User: The target is the DUF465 domain-containing protein from Marinicella litoralis.

Target sequence: MMTQPKNIKALIQTAHYLQRPDIELLDKLQQLKDEIVRVSHQPEPDLKLHRFLMNHLKRTQQQLSEFRKSNSFDG

Starting minibinder: SAERRRRAARRLRTVVSVLEDALEDARRAPENRPELVAEARALRENALERLRPELSPEEYEDARVVLTRLVRRIAA

A model of the two together, with the target as the first chain:
């Protein structure tokens, strides 16, 4: 049974180290997609921020693809 | 609630990861640093606005300090 982290800084570090790289990349992708949608629906969308988030989504997709290729023999 | 805080922590982790990527980008292409700083500040403000109702005041202050430090590193 897991104990609750004491503050947000420790929680961030714990979550980062305890998850598999592919699971972390998938989580990052989902968070980026959600944020992109939210920014797009603002009354005055910040187009530069939107493009910035889209670029990082693409980078994250590439990272996940590369990870899966290098781990295809290991299941 | 615990679920809300856990979701907020995941959201914060993602923002930190994006800012760390931006830091690397600023190091690789210093000519882009002014735009990256502006984008990083916008991301920080957006993230903190979304996190405020989900975190305790102590957790929120911790998040603000972490994100502000990252933005300052990008600007350096």
């Amino acid at each position: 049974m897991m104990t609750q982290p004491k503050n947000i800084k420790a929680l961030i570090q714990t979550a980062h180290y305890l998850q598999r790289p592919d699971i972390e990349l998938l989580d990052k992708l989902q968070q980026l997609k959600d944020e992109i949608v939210r920014v797009s629906h603002q009354p005055e969308p910040d187009l530069k921020l939107h493009r910035f988030l889209m670029n990082h989504l693409k980078r994250t997709q590439q990272q996940l693809s590369e990870f899966r290729k290098s781990n295809s023999f290991d299941g | 609630s615990a679920e809300r805080r856990r979701r907020a922590a995941r959201r914060l982790r993602t923002v930190v990861s994006v800012l760390e990527d931006a830091l690397e980008d600023a190091r690789r292409a210093p000519e882009n640093r002014p735009e990256l700083v502006a984008e990083a500040r916008a991301l920080r403000e957006n993230a903190l606005e979304r996190l405020r109702p989900e975190l305790s005041p102590e957790e929120y202050e911790d998040a603000r300090v972490v994100l502000t430090r990252l933005v300052r590193r990008i600007a350096a």

Model: Every structure and effect discussed here rests on a computer model's prediction of the interface, not on measurement.

User: What does Leu67→Phe do in the binder's third helix?

Model: It is predicted to be neutral. The starting design has no reliable docking arrangement, and the larger aromatic side chain finds no consistent contact with the target. The start remains the running best.

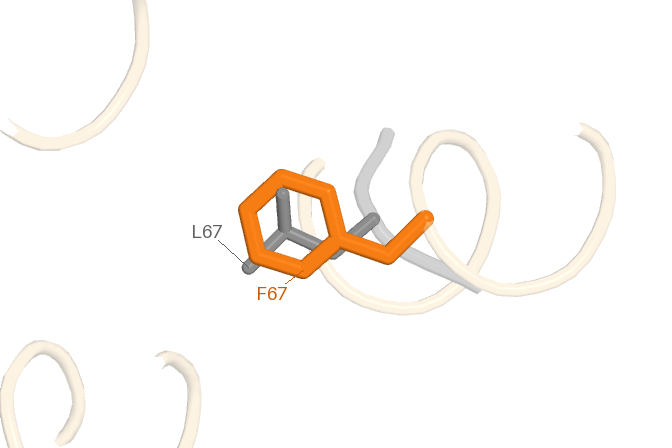
Leu67→Phe, with no target residue near enough to draw; close-ups show old side chains in gray, new ones in orange and target residues in blue. Dashes in these pictures mark polar contacts in a single prediction; the text goes by what most predictions agree on, which may be fewer bonds.

User: What about Asp25→Val in the first helix?

Model: Predicted binding is weaker, so the swap is dropped. It replaces a negative charge with a branched hydrophobic group, but neither version docks convincingly, so contacts cannot explain the difference.

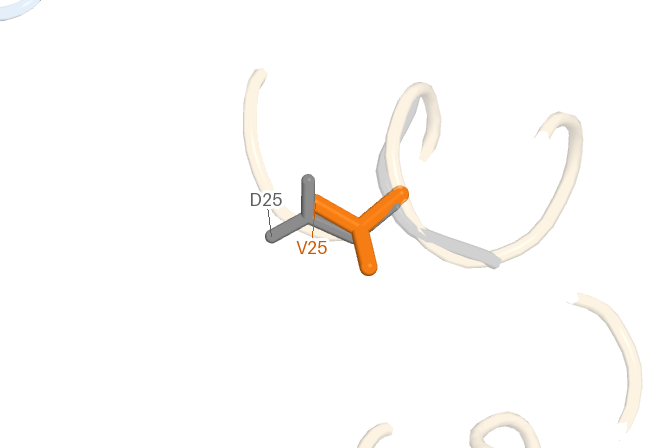
Asp25→Val, with the old binder overlaid on the new pose and no target residue within drawing range.

User: And Arg5→Glu with Arg10→Glu?

Model: The pair is predicted to be deleterious and is not kept. Both swaps reverse a positive charge on the first helix. The binder's placement stays uncertain, and neither can be singled out.

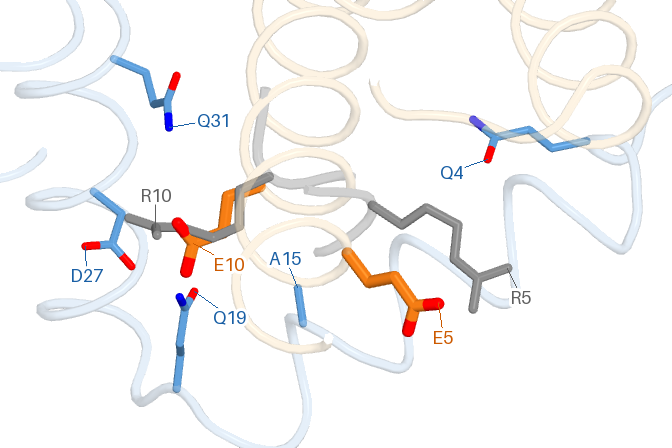
Arg5→Glu and Arg10→Glu, with target Gln4, Ala15, Gln19, Asp27 and Gln31.

User: How does a candidate with Ser17→Ala, Asp21→Ser and Asp62→Ser fare?

Model: It has weaker predicted binding than the start. The first helix loses a hydroxyl and a carboxylate, and the third another carboxylate, but there is no dependable pose in which to trace the effects.

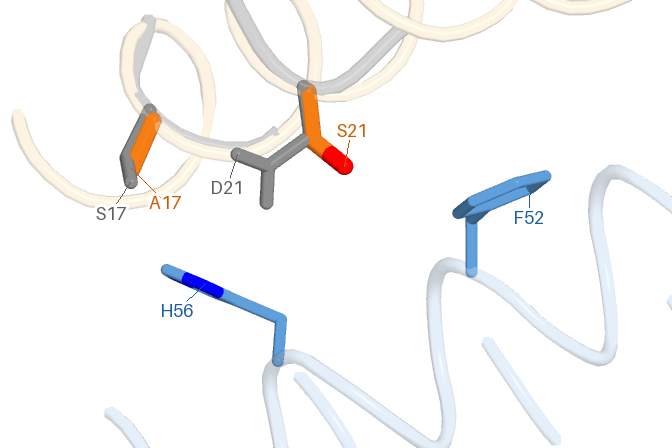
Ser17→Ala and Asp21→Ser near target Phe52 and His56, with the old binder overlaid on the new pose.

User: What if Asp25→Ile, Leu36→Tyr and Glu59→Arg are combined?

Model: These swaps, one in each helix, are predicted to be deleterious together, and the start stays in place. Again the model settles on no binding mode, leaving the cause unclear.

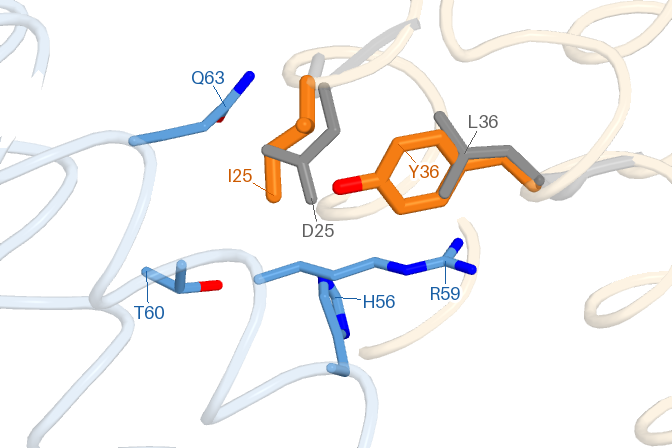
Asp25→Ile and Leu36→Tyr near target His56, Arg59, Thr60 and Gln63, with the old binder overlaid on the new pose.

User: What happens with Glu39→Gly and Leu43→Asn in the second helix?

Model: Predicted binding is far stronger, and this candidate becomes the running best. A well-defined complex appears, with binder Asn43 resting against target Leu49 and Phe52, and binder Gly39 just brushing target Lys48 and Phe52. Removing the glutamate side chain may let the helix approach this largely hydrophobic patch, though the two swaps cannot be credited separately.

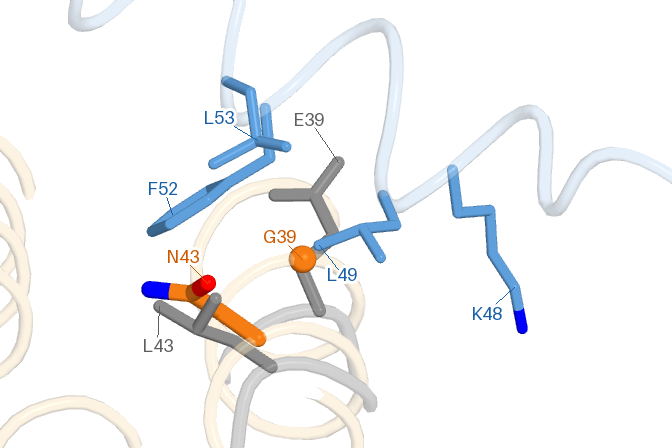
Glu39→Gly and Leu43→Asn, with target Lys48, Leu49, Phe52 and Leu53.

User: From there, what does Glu58→Met do in the third helix?

Model: It is predicted to be neutral and is not carried forward. The glutamate only grazes target Lys6, whereas methionine lies against target Asn7, to which binder Asp62 now forms hydrogen bonds. Meanwhile, binder Arg13 loses its packing on target His16. The changes may cancel, or contacts with Asn7 may count for little.

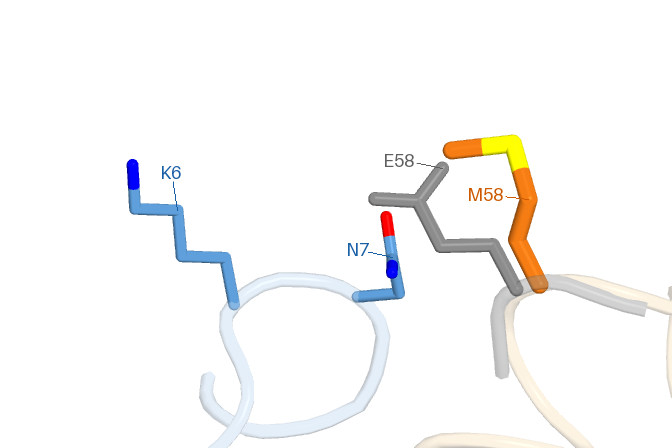
Glu58→Met, with target Lys6 and Asn7.

User: How about Asn46→Val with Val66→Gln?

Model: This pair is predicted to be deleterious, so it is set aside. In the second helix, binder Asn46 hydrogen-bonds to target Glu35 and Arg38 and packs against target Leu49. Valine's side chain cannot make such bonds and only skims Glu35 and Leu49. Binder Arg11 also ends up near the like-charged target Arg38, although binder Asp21 gains a backbone hydrogen bond with target Arg59. Position 66 makes no lasting contact either way, so losing the asparagine is the likelier cause.

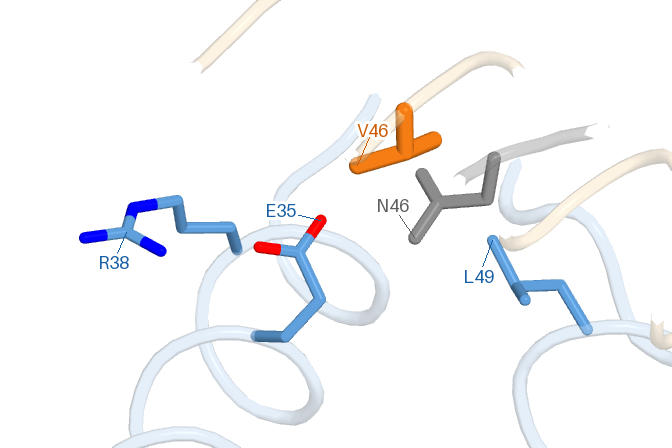
Asn46→Val, with target Glu35, Arg38 and Leu49.

User: What is the effect of Ala42→Gly, a turn back along that helix?

Model: Predicted binding weakens, and alanine stays. Its methyl group sits on target Leu49, while glycine makes only glancing contact with that residue and target Asp46. Binder Asn46 also slips off Leu49. New contacts, including binder Leu36 with target Phe52 and binder Ala38 with target Lys48, do not compensate. Covering Leu49 seems to matter, and another glycine may also loosen the helix.

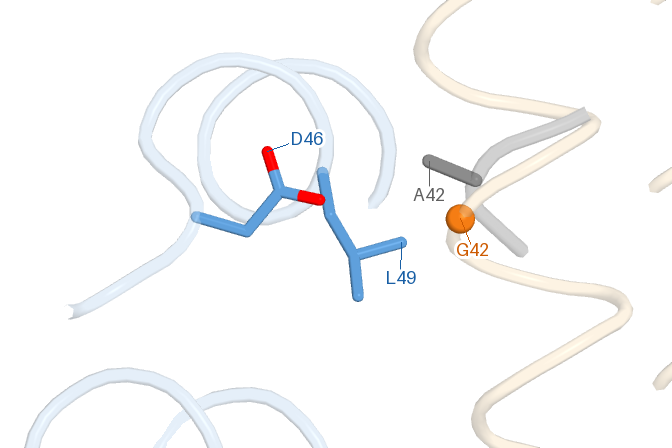
Ala42→Gly, with target Asp46 and Leu49.

User: What about Asp21→Ser, Gly39→Glu and Ala42→Glu together?

Model: They are predicted to be strongly deleterious and are discarded. The complex loses its defined arrangement. In the running best, binder Asp21 forms salt bridges with target Lys28 and Arg59, which uncharged serine cannot replace. The glutamates also put bulk and charge where small residues face target Leu49 and Phe52. Any of the three could contribute.

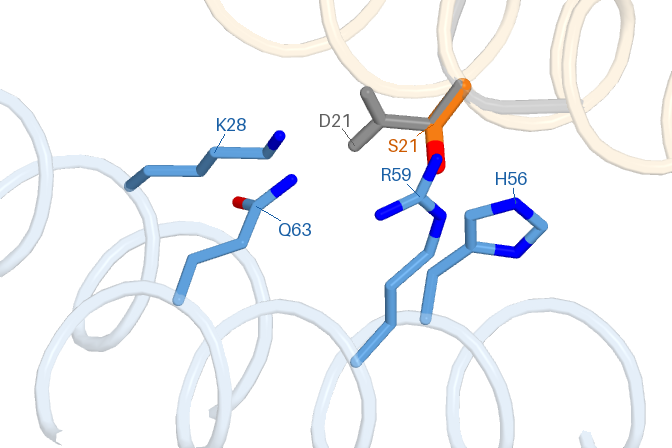
Asp21→Ser, with the variant overlaid on the earlier pose and target Lys28, His56, Arg59 and Gln63 drawn.

User: And Asp21→Glu alone?

Model: This swap is predicted to be beneficial and joins the running best. Glutamate retains the salt bridges with target Lys28 and Arg59 and the packing against His56 and Arg59, and adds a hydrogen bond to His56. Its extra methylene probably positions the charge better in this basic cluster. The gain comes despite binder Glu24 losing its salt bridge with target Arg59, and binder Arg13 and Val18 losing their packing on target His16 and Leu32, respectively.

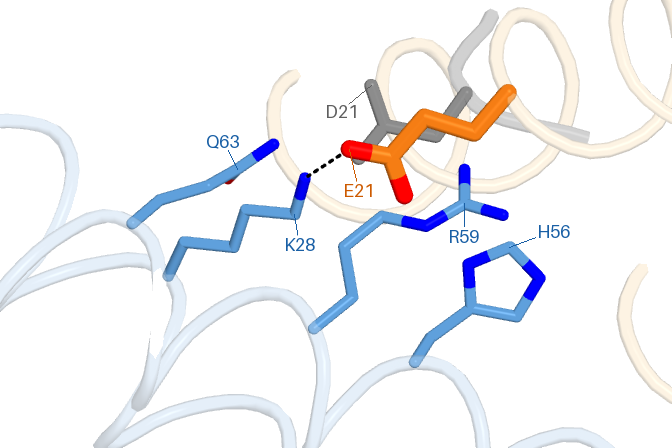
Asp21→Glu, with target Lys28, His56, Arg59 and Gln63.

User: What do Arg13→Lys, Asn43→Tyr and Asp62→Ser do on top of that?

Model: They give stronger predicted binding, and all three are carried forward. Lys13 preserves the arginine's salt bridge with target Glu24. Tyr43 covers target Leu49 and Phe52, as asparagine does, and also reaches Leu53. Ser62 stays against target Ile8 but gives up the aspartate's contact with Pro5, and binder Glu21 loses its salt bridge with target Arg59. The ring's wider hydrophobic coverage is a plausible source of the gain, but no candidate isolates it.

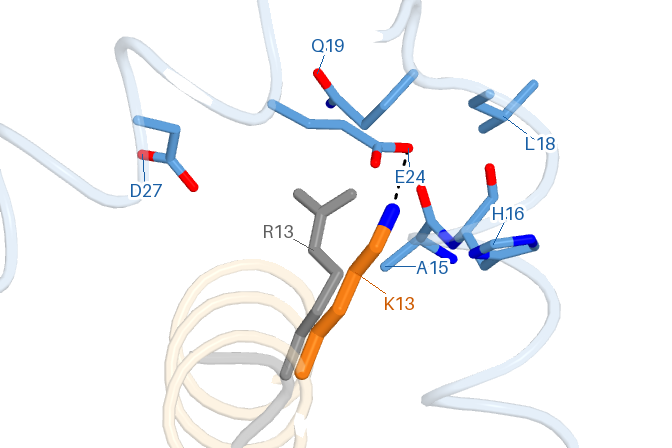
Arg13→Lys, with target Ala15, His16, Leu18, Gln19, Glu24 and Asp27.

User: How does the binder respond to Arg6→Glu with Glu35→Asp?

Model: Predicted binding is essentially unchanged, so the running best stands. Position 6, in the first helix, goes from no regular contact to brushing target Tyr17. In the second helix, binder Glu35 has a salt bridge with target Arg51, which the shorter aspartate hardly reaches. That bridge appears dispensable, unless the other swap offsets its loss.

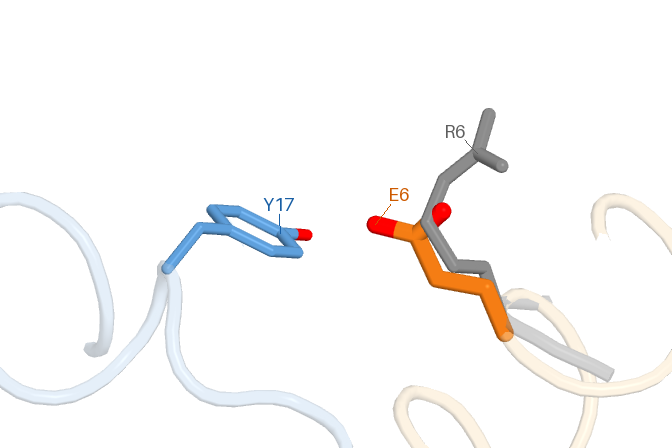
Arg6→Glu, with target Tyr17.

User: What about Leu19→Lys in the first helix?

Model: It is predicted to be deleterious, and leucine is retained. Leucine only lightly touches target Phe52, and lysine has no persistent target contact. So small a loss hardly explains the result. The leucine may instead support the binder's own helix packing, where a charge would fit poorly.

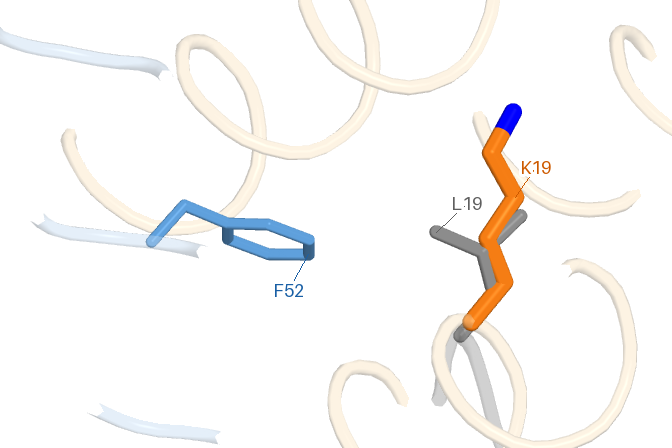
Leu19→Lys, with target Phe52.

User: And Arg6→Glu paired with Leu12→Ile?

Model: The combination is predicted to be neutral and is not adopted. Glu6 again grazes target Tyr17. Binder Leu12, in the first helix, nestles against target Ile8 and Ile12, whereas isoleucine keeps neither contact, and binder Ser62 also leaves Ile8. This suggests that the packing here is not a main anchor.

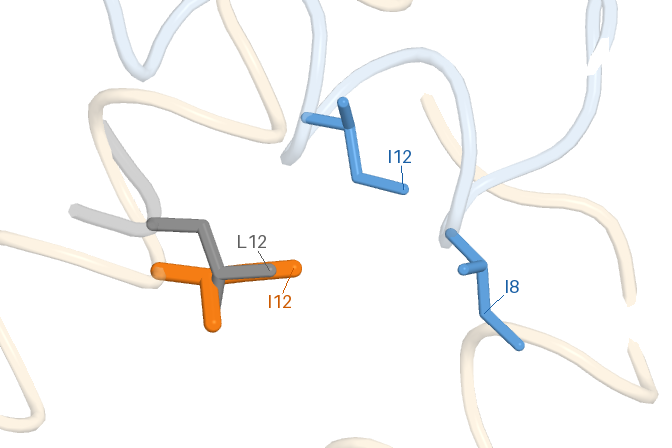
Leu12→Ile, with target Ile8 and Ile12.

User: What happens with Lys13→Leu and Leu55→Arg?

Model: Predicted binding is much weaker, and the candidate is dropped. It no longer docks in a definite way. Leucine at 13 cannot maintain the salt bridge with target Glu24 that both lysine and arginine make. Arginine at 55 puts a charge on a binder loop where leucine brushes target Leu11. Either swap, or both, could be responsible.

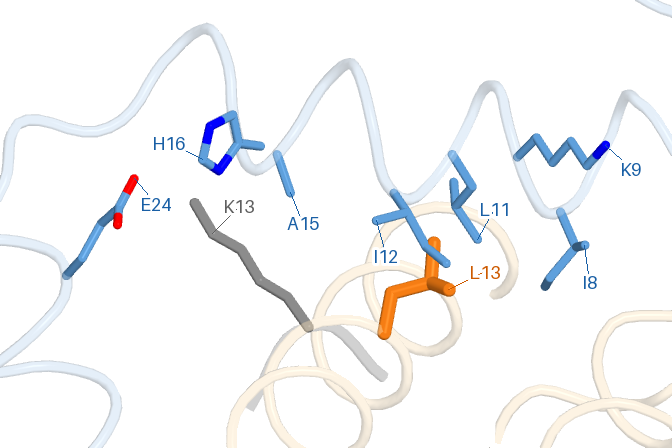
Lys13→Leu, with the variant overlaid on the earlier pose and target Ile8, Lys9, Leu11, Ile12, Ala15, His16 and Glu24 drawn.

User: What about Glu21→Arg, Arg50→Glu and Glu58→Thr?

Model: Together they are predicted to be strongly deleterious and are not kept. In the running best, binder Glu21 has a salt bridge with target Lys28 and hydrogen bonds to His56 and Gln63. Arginine loses these and, while packing on target His56 and Arg59, brings its positive charge close to the latter's.

In the second helix, binder Arg50 pairs with target Glu35 while lying near target Arg38. Glutamate reverses this, pairing with Arg38 but facing Glu35, and binder Asn46 loses its hydrogen bond to Glu35. Thr58 merely grazes target Asn7, and an unfavorable approach of binder Arg28 to target Arg59 disappears. The reversal at 21 looks the most damaging, though it is not tested alone.

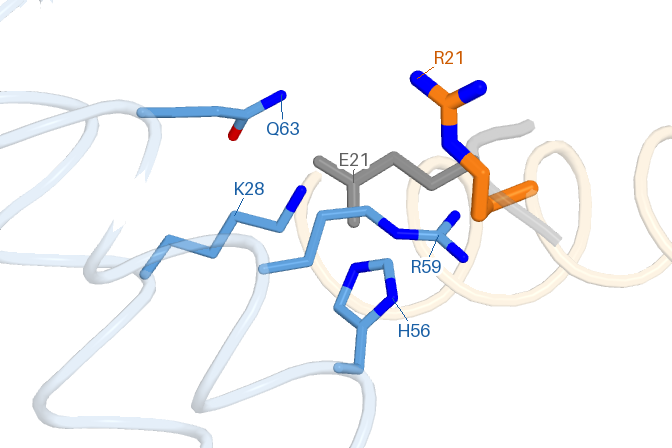
Glu21→Arg, with target Lys28, His56, Arg59 and Gln63.

User: Which design is best overall?

Model: It is the one carrying Arg13→Lys, Asp21→Glu, Glu39→Gly, Leu43→Tyr (by way of asparagine) and Asp62→Ser. Its predicted binding is far stronger than the start's, and its interface is modelled with confidence.

Final sequence: SAERRRRAARRLKTVVSVLEEALEDARRAPENRPELVAGARAYRENALERLRPELSPEEYESARVVLTRLVRRIAA

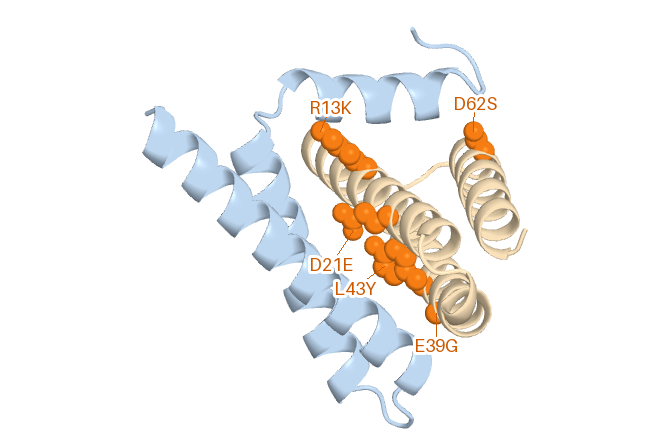
The whole final complex, with the target in pale blue, the binder in pale orange and side chains that differ from the start as orange spheres.

User: So what does this target want from a binder?

Model: The predictions favor a second helix that fits closely over target Leu49, Phe52 and Leu53, with glycine at binder position 39, alanine at 42 and tyrosine at 43. Beside these, they favor Asn46 for hydrogen bonding to target Glu35 and Arg38, with Arg50 also engaging that glutamate.

On the first helix, they favor complementary charges. Position 21 does best with glutamate, facing target Lys28, His56, Arg59 and Gln63, and position 13 suits lysine or arginine opposite target Glu24. In the final model, binder Asp25 and Arg10 also pair with target Arg59 and Asp27, respectively. Binder positions 6, 12, 35 and 58 appear more tolerant.

The predictions argue against glycine at 42 and lysine at 19. With less certainty, because these swaps come in groups, they also disfavor glutamate at 39 or 42, valine at 46, leucine at 13, arginine at 55, and removing or reversing the negative charge at 21.